Fitting a nanobody to the protease Prp

A surface that mixes oily side chains, exposed backbone and charged groups poses a chemical problem: a binder must displace water from it while leaving buried polar atoms with partners. The surface here belongs to Prp, a ribosomal processing cysteine protease from Eubacteriales, and the binder is a nanobody. All structures are computed, and every verdict on binding is a prediction from a modelled interface, not a measurement.

The target sequence: MTKITYTEGGVIFSGHADNPIVCHAISAISQMVANYVADNNWGSVLLADGYLEIRDVNEKYCGNDLFKAMSKALEDIEEEYPGNVKIEYR

The starting nanobody: EVQLQASGGGFVQPGGSLRLSCAASGATSGVYAMGWFRQAPGKEREFVSAILRSVVEKHYYADSVKGRFTISRDNSKNTVYLQMNSLRAEDTATYYCAWKPGRPDPNDYDYWGQGTQVTVSS

The predicted pose of the binder on its target:
């Protein structure tokens, strides 16, 4: 199961989905958003084995269209593949 | 601790509009939800709307107010607004704002404001 944790200024992706389709879909979305954030200096990215964190996103970018699109895509995946994805708020 | 000050209530004719404000102060960092609830005399308090603050922002509405009420947030002032349009007699109530850490909930909030009266009458 992949756990997706939203924070005040970021999002944490941790764990591993049993379904490889889900795992690849989440990886594509999370890496696209992380690269965009890093390339535009909106925040920081921490990458480790089984762990991706976008952090310290400046408040002026929070709730913008990129994060709205990410959120919707991840919710759609959670809805279609329950038990593979868990979305939390911390 | 979080302190909440709700304001903006009043008297309005059916079809009119009001905007409620809820200013939050105290320890308001992290992911949290702010919600609006209402209670008419002799009735139970009911959920109206909520907004989630995180790197994403989410808006929630009771079915009875969808399309008429809009919740929004001013990041710079830590203030939540409820724009109430097309008001009806059944919207008459004391409106309370509430705050909780994490996701919104239909009932359980940690901190509550005193409330502001909305009266919709001819």
């Amino acid at each position: 199961m992949t756990k997706i944790t939203y924070t005040e200024g970021g999002v944490i992706f941790s764990g591993h989905a049993d379904n490889p389709i889900v795992c690849h879909a989440i990886s594509a979305i999370s890496q696209m958003v992380a690269n965009y954030v890093a390339d535009n200096n909106w925040g920081s990215v921490l990458l480790a084995d089984g762990y991706l964190e976008i952090r310290d996103v400046n408040e002026k970018y929070c709730g913008n269209d990129l994060f709205k699109a990410m959120s919707k895509a991840l919710e759609d995946i959670e809805e279609e593949y329950p038990g593979n994805v868990k979305i939390e708020y911390r | 601790e979080v302190q909440l000050q709700a304001s903006g209530g009043g008297f309005v004719q059916p079809g009119g509009s009001l905007r409620l404000s809820c200013a939050a102060s105290g320890a308001t960092s992290g992911v949290y939800a702010m919600g609006w609830f209402r209670q008419a005399p002799g009735k139970e308090r009911e959920f109206v709307s909520a907004i989630l603050r995180s790197v994403v922002e989410k808006h929630y509405y009771a079915d009875s107010v969808k399309g008429r009420f809009t919740i929004s947030r001013d990041n710079s002032k830590n203030t939540v607004y409820l724009q109430m349009n097309s008001l009806r007699a059944e919207d008459t109530a004391t409106y309370y704002c509430a705050w909780k850490p994490g996701r919104p909930d239909p009932n359980d909030y940690d901190y509550w404001g005193q409330g502001t009266q909305v009266t919709v009458s001819s």

Numbering runs sequentially along each chain, without an antibody numbering scheme. Substitutions are always in the binder, and the starting design is the first running best.

How does G30L + S54D + R103T affect recognition of the target? Binder Gly30, in CDR1, makes a backbone hydrogen bond to target Glu8. In CDR2, Ser54 grazes that same residue and its neighbours, while Arg103 in CDR3 rests on target Tyr89. Predicted recognition suffers greatly, and no reliable pose emerges. Aspartate near Glu8 may be repelled, though any of these substitutions could contribute.

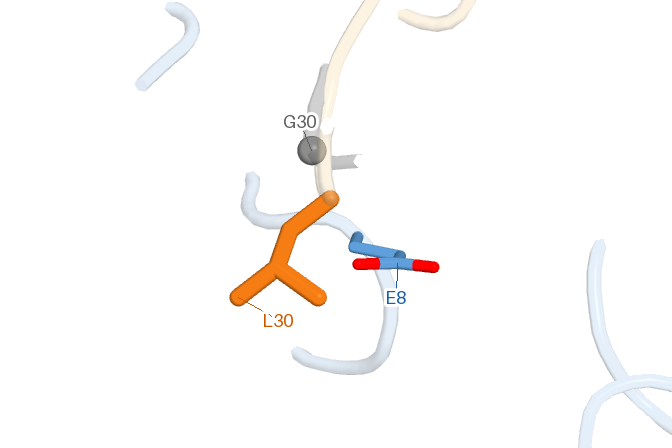
G30L near target Glu8, with the variant laid onto the earlier pose, the old side chain gray, the new one orange and target residues blue. These views use one predicted model apiece and draw its polar contacts as dashes; the text goes by what most predictions agree on, which may be fewer bonds.

Is S54K + R103D bad news for binding? It puts a positive charge at the lightly engaged Ser54 and reverses the charge of the arginine lying on target Tyr89. Yes, predicted binding suffers. The placement is uncertain, but a short aspartate plausibly covers an aromatic ring less well than arginine does.

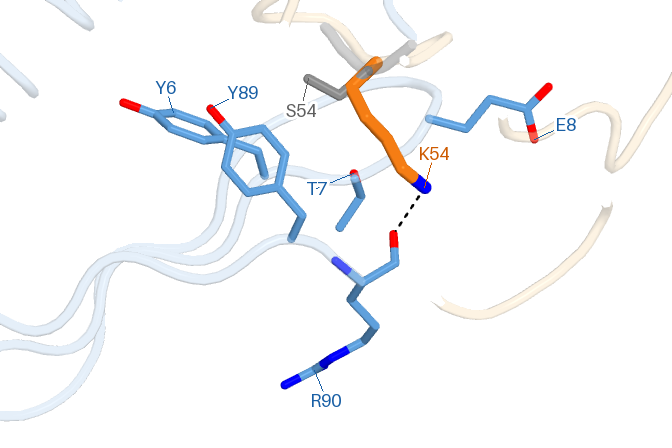
S54K with target Tyr6, Thr7, Glu8, Tyr89 and Arg90.

Does L52Y + V55E make a better binder? In CDR2, Leu52 leans on target Tyr89. Val55 nestles among target Tyr6, Gly9, Gly10, Val57 and Phe67, its backbone hydrogen-bonded to those of Thr7, Glu8 and Gly63. No, it is predicted to be far worse, with no dependable pose. Glutamate is the likelier culprit, since burying a charge in an oily pocket is costly.

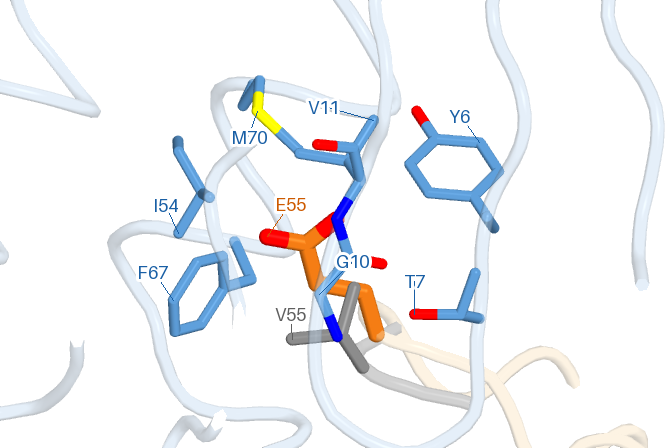
V55E, laid onto the earlier pose, with target residues including Tyr6, Val11 and Phe67.

What does V55D + V56I do to recognition? Binder Val55 occupies that pocket, and its neighbour Val56 sits against target Tyr6, Phe67 and Ser71. Predicted recognition falls sharply, and the complex is poorly defined. Aspartate probably pays the same price for leaving water, and isoleucine may add crowding.

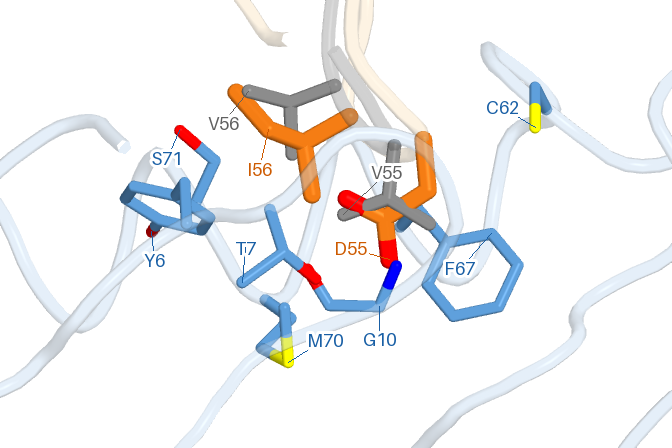
V55D + V56I with target residues including Tyr6, Phe67 and Ser71.

Does G30S + A33S hurt binding? Both lie in CDR1, where Gly30 bonds through its backbone to target Glu8 and Ala33 has no lasting target contact. Yes, binding is expected to weaken. The model settles on no pose; perhaps this loop relies on glycine's freedom to bend.

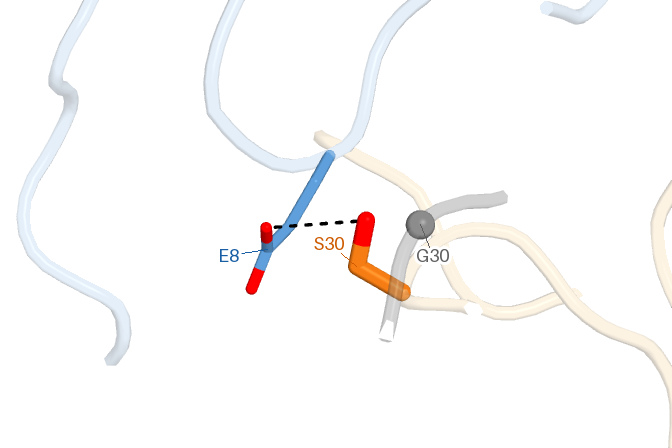
G30S beside target Glu8.

Is G30L + V56T an improvement? It replaces the glycine bonded to target Glu8 and the valine touching target Tyr6, Phe67 and Ser71. No, the prediction is worse, and the docking is uncertain. Threonine keeps valine's shape but brings a hydroxyl to aromatic neighbours, which may be unfavorable, as may losing the glycine.

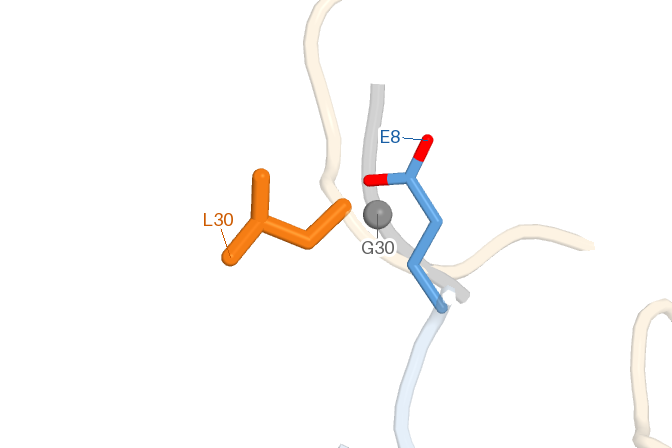
G30L, laid onto the earlier pose, beside target Glu8.

How does recognition respond to V31N + V56Q? Binder Val31, in CDR1, rests against target Thr7 and Arg90, and Val56 against the aromatic pair Tyr6 and Phe67. Predicted recognition is far poorer, without a trustworthy pose. Both substitutions exchange hydrocarbon for an amide, which likely gives up bonds to water without replacing them.

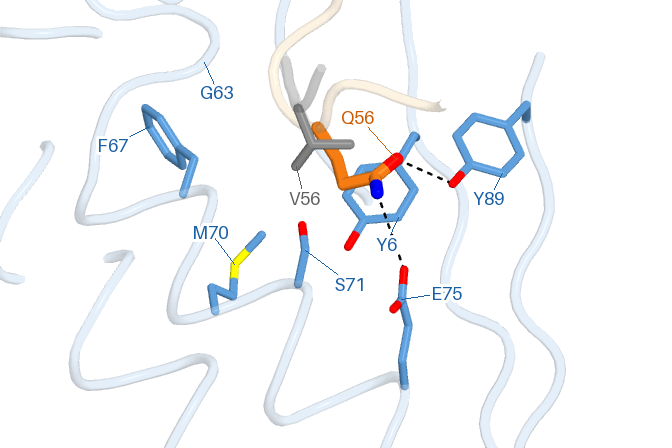
V56Q with target residues including Tyr6, Phe67 and Ser71.

Is R53N + V55F + E57I a setback? In CDR2, Arg53 lies along target Glu8 and forms a salt bridge with it, Val55 fills the pocket, and Glu57 brushes target Gly63. Yes, predicted binding drops, and no clear pose is found. Phenylalanine is oily but may be too bulky here, although its effect cannot be separated from the others.

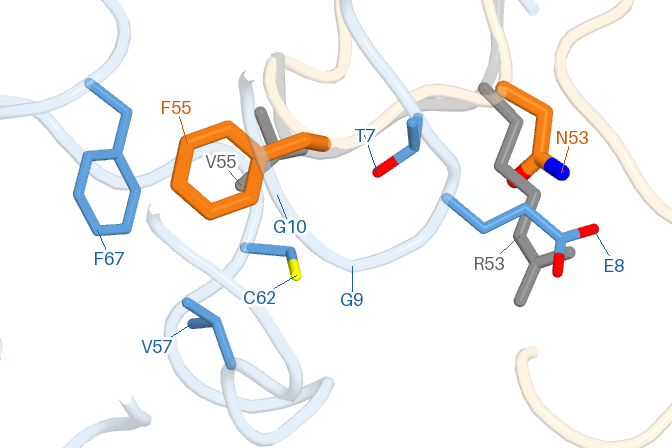
V55F + R53N with target residues including Glu8, Val57 and Phe67.

Does R53K + R103K make a better binder? These arginines provide the salt bridge to target Glu8 and a contact with target Tyr89. Yes, the prediction improves, and this variant becomes the running best. Lys103 still lies on Tyr89, while Lys53 only skims target Glu8 and Glu59. The salt bridge appears dispensable, but the contacts do not explain the gain.

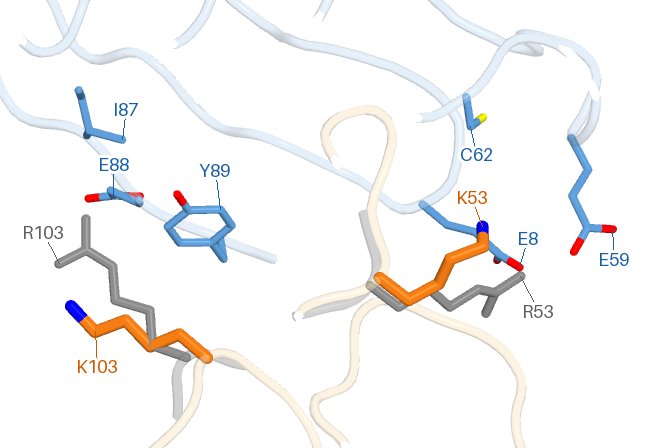
R53K + R103K with target residues including Glu8, Glu59 and Tyr89.

What is the effect of A33T + V55I on recognition? Binder Ala33 makes no steady contact, whereas Val55 sits in the pocket by target Val57 and Phe67. Predicted recognition improves, and both substitutions are carried forward. Thr33 also stays clear of the target. Ile55 keeps valine's side-chain contacts and reaches target Cys62, suggesting that the extra carbon fills spare room. The gain comes despite losing a backbone bond to target Glu8 and a salt bridge between binder Lys58 and target Glu75.

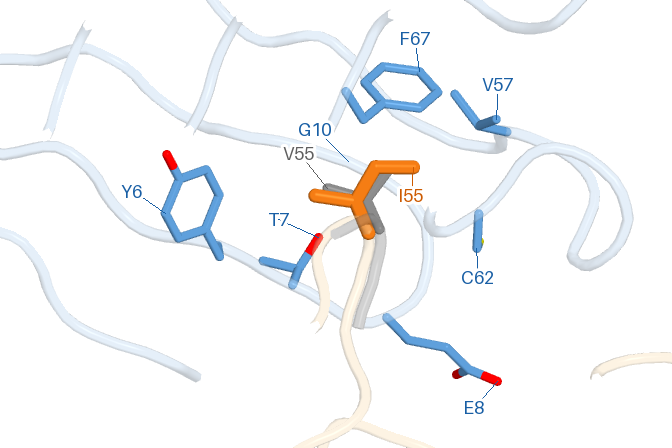
V55I with target residues including Tyr6, Val57, Cys62 and Phe67.

Is L52Y + S54M bad news for binding? Binder Leu52 contacts target Tyr89, and Ser54 sits only loosely by target Tyr6, Thr7 and Glu8. No, predicted binding rises, giving a new running best in a shifted pose. Tyr52 hydrogen-bonds to Glu8, while Met54 lies across Tyr6, Thr7 and Glu8 and bonds backbone to backbone with target Gly63. Binder Lys53 now engages target Cys62 and Gly63. Binder Val31 leaves Thr7 and Arg90 for Glu8, and Gly30 loses its bond. Fuller coverage of this stretch probably helps, and tyrosine's presence here supports blaming V55E for the earlier loss.

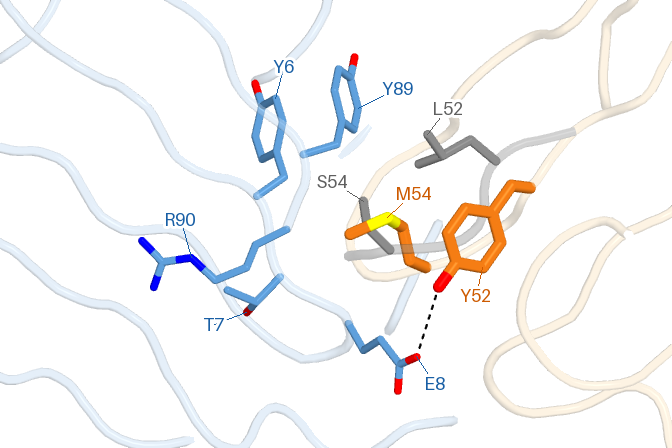
S54M + L52Y with target Tyr6, Thr7, Glu8, Tyr89 and Arg90.

Does Y52F + V56I improve the binder? Tyr52 supplies the hydrogen bond to target Glu8, and Val56 still meets target Tyr6, Phe67 and Ser71. No, it is predicted to be far worse, with no credible pose. Phenylalanine lacks the hydroxyl likely to make that bond. V56I has also appeared in another large loss, so either could be responsible.

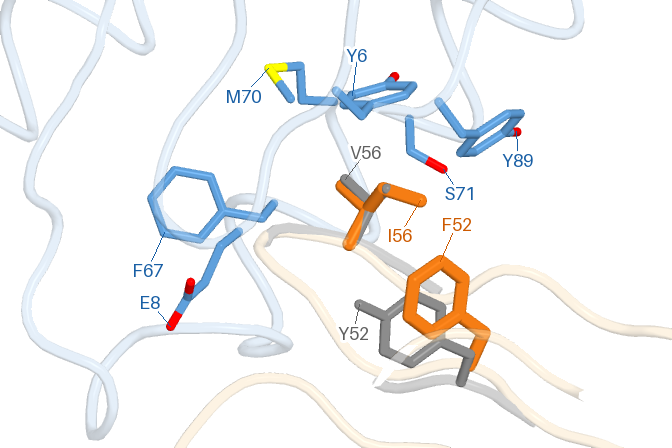
V56I + Y52F with target residues including Tyr6, Glu8, Phe67 and Ser71.

How does K53T + M54R + V56P change recognition? Binder Lys53 bonds to the backbone of target Cys62 and touches Gly63, Met54 covers target Tyr6 through Glu8, and Val56 adjoins the aromatic pair. Predicted recognition deteriorates greatly, and the placement is unresolved. Arginine may put charge where methionine fitted, and proline may distort a loop that binds through its backbone.

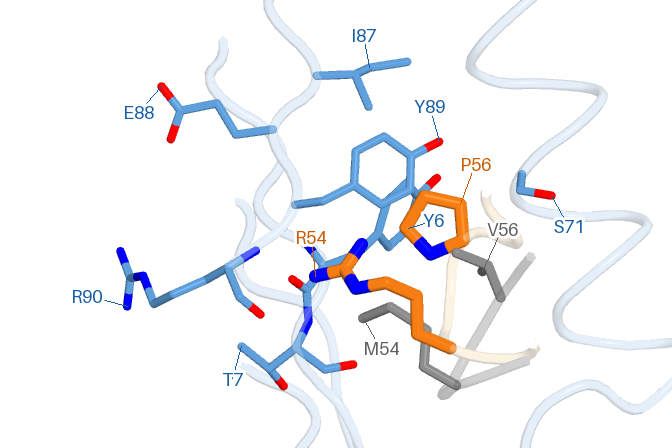
M54R + V56P, laid onto the earlier pose, with target residues including Tyr6, Thr7 and Ser71.

Does I55N + E57T harm binding? Binder Ile55 fills the pocket, and binder Glu57 now lies against target Lys68 in a salt bridge. Yes, binding is expected to suffer badly, and no firm pose results. Asparagine suggests that even uncharged polarity suits the pocket poorly, though threonine also removes the charge pairing.

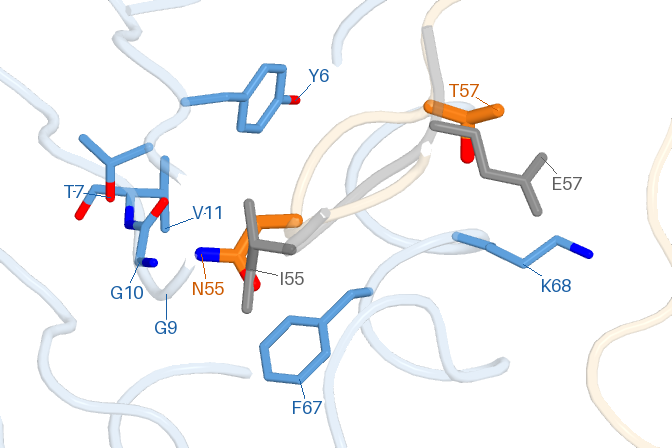
I55N + E57T, laid onto the earlier pose, with target residues including Val11, Phe67 and Lys68.

Does S29R + K53V + I55L make a better binder? In CDR1, Ser29 just reaches target Glu59; Lys53 engages target Cys62 and Gly63, and Ile55 holds the pocket. Yes, the prediction is better, and this becomes the running best. Arg29 forms a salt bridge with Glu59, while Val53 gives up lysine's hydrogen bond. Leu55 trades target Tyr6 and Gly9 for Val11, keeping Gly10, Val57, Phe67 and the backbone bond to Gly63. Binder Val31 adds contacts with Glu59 and Cys62, and Tyr52 settles against Glu8. The charge pair and the reshaped packing may both help.

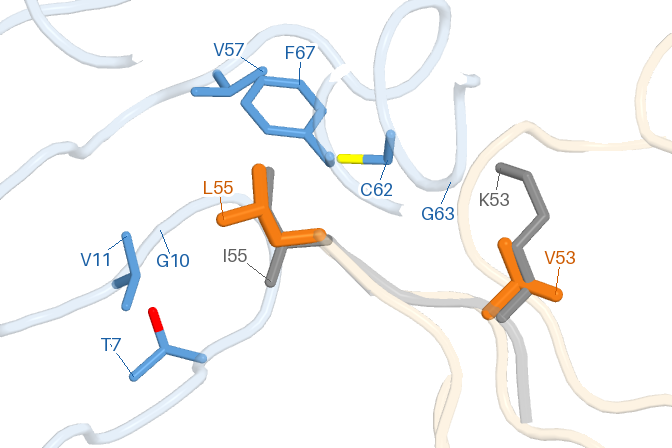
I55L + K53V with target residues including Val11, Val57, Gly63 and Phe67.

What does V31I + Y52I + E57Y mean for recognition? Binder Val31 touches target Glu8, Glu59 and Cys62, Tyr52 bonds to Glu8, and Glu57 pairs with target Lys68. Predicted recognition suffers greatly, and the pose shifts. Ile31 lies on target Thr7, Glu8 and Arg90, Ile52 loses steady contact, and Tyr57 turns to Cys62 and Gly63. Binder Arg29 loses its salt bridge and Met54 its backbone bond. New contacts, including a salt bridge from binder Arg73 to Glu59, apparently fail to compensate.

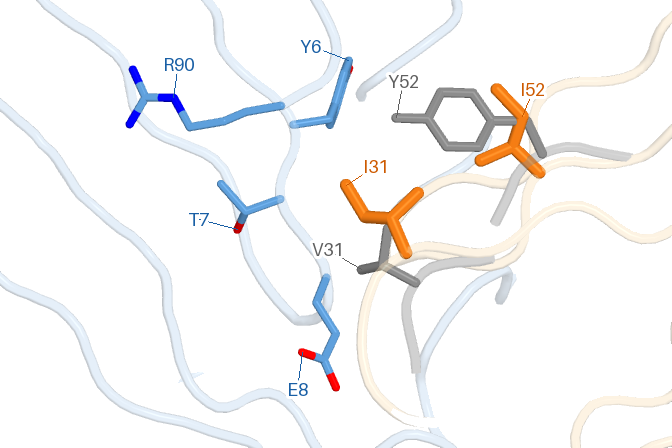
V31I + Y52I with target Tyr6, Thr7, Glu8 and Arg90, the old binder laid onto the new pose.

The overall best carries S29R + A33T + L52Y + R53V + S54M + V55L + R103K. It is predicted to bind far better than the start, with a confidently modelled interface.

Its sequence: EVQLQASGGGFVQPGGSLRLSCAASGATRGVYTMGWFRQAPGKEREFVSAIYVMLVEKHYYADSVKGRFTISRDNSKNTVYLQMNSLRAEDTATYYCAWKPGKPDPNDYDYWGQGTQVTVSS

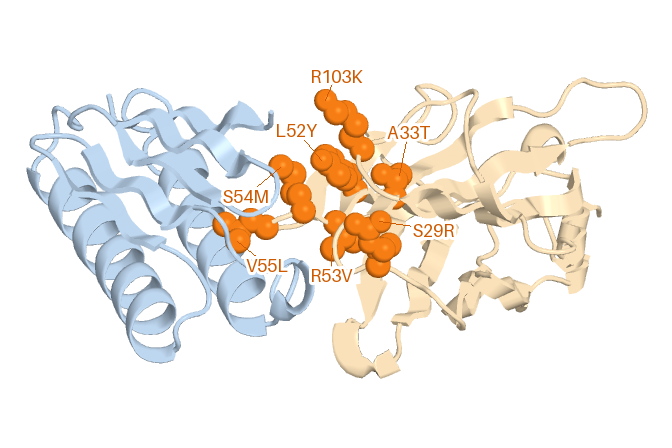
The final complex, with the target pale blue, the binder pale orange and side chains that differ from the start as orange spheres.

The predictions favor an interface carried by CDR2: a medium-sized aliphatic side chain at binder position 55 against target Val11, Val57 and Phe67, flanked by Met54 and Val56, with backbone bonds from positions 54 and 55 to target Gly63. Around this core, they favor binder Tyr52 bonding to target Glu8, Arg29 pairing with target Glu59, Glu57 pairing with target Lys68, and a compact Val31. Binder Lys58 rests on target Tyr89, and framework Arg73 bonds to target Gly63 and Lys68, despite sharing the latter's charge.

They disfavor charged, polar or aromatic side chains at binder position 55, charge at 54, replacing Gly30 or Val56, and losing the hydroxyl of Tyr52. Because substitutions always come in groups, each preference remains an inference.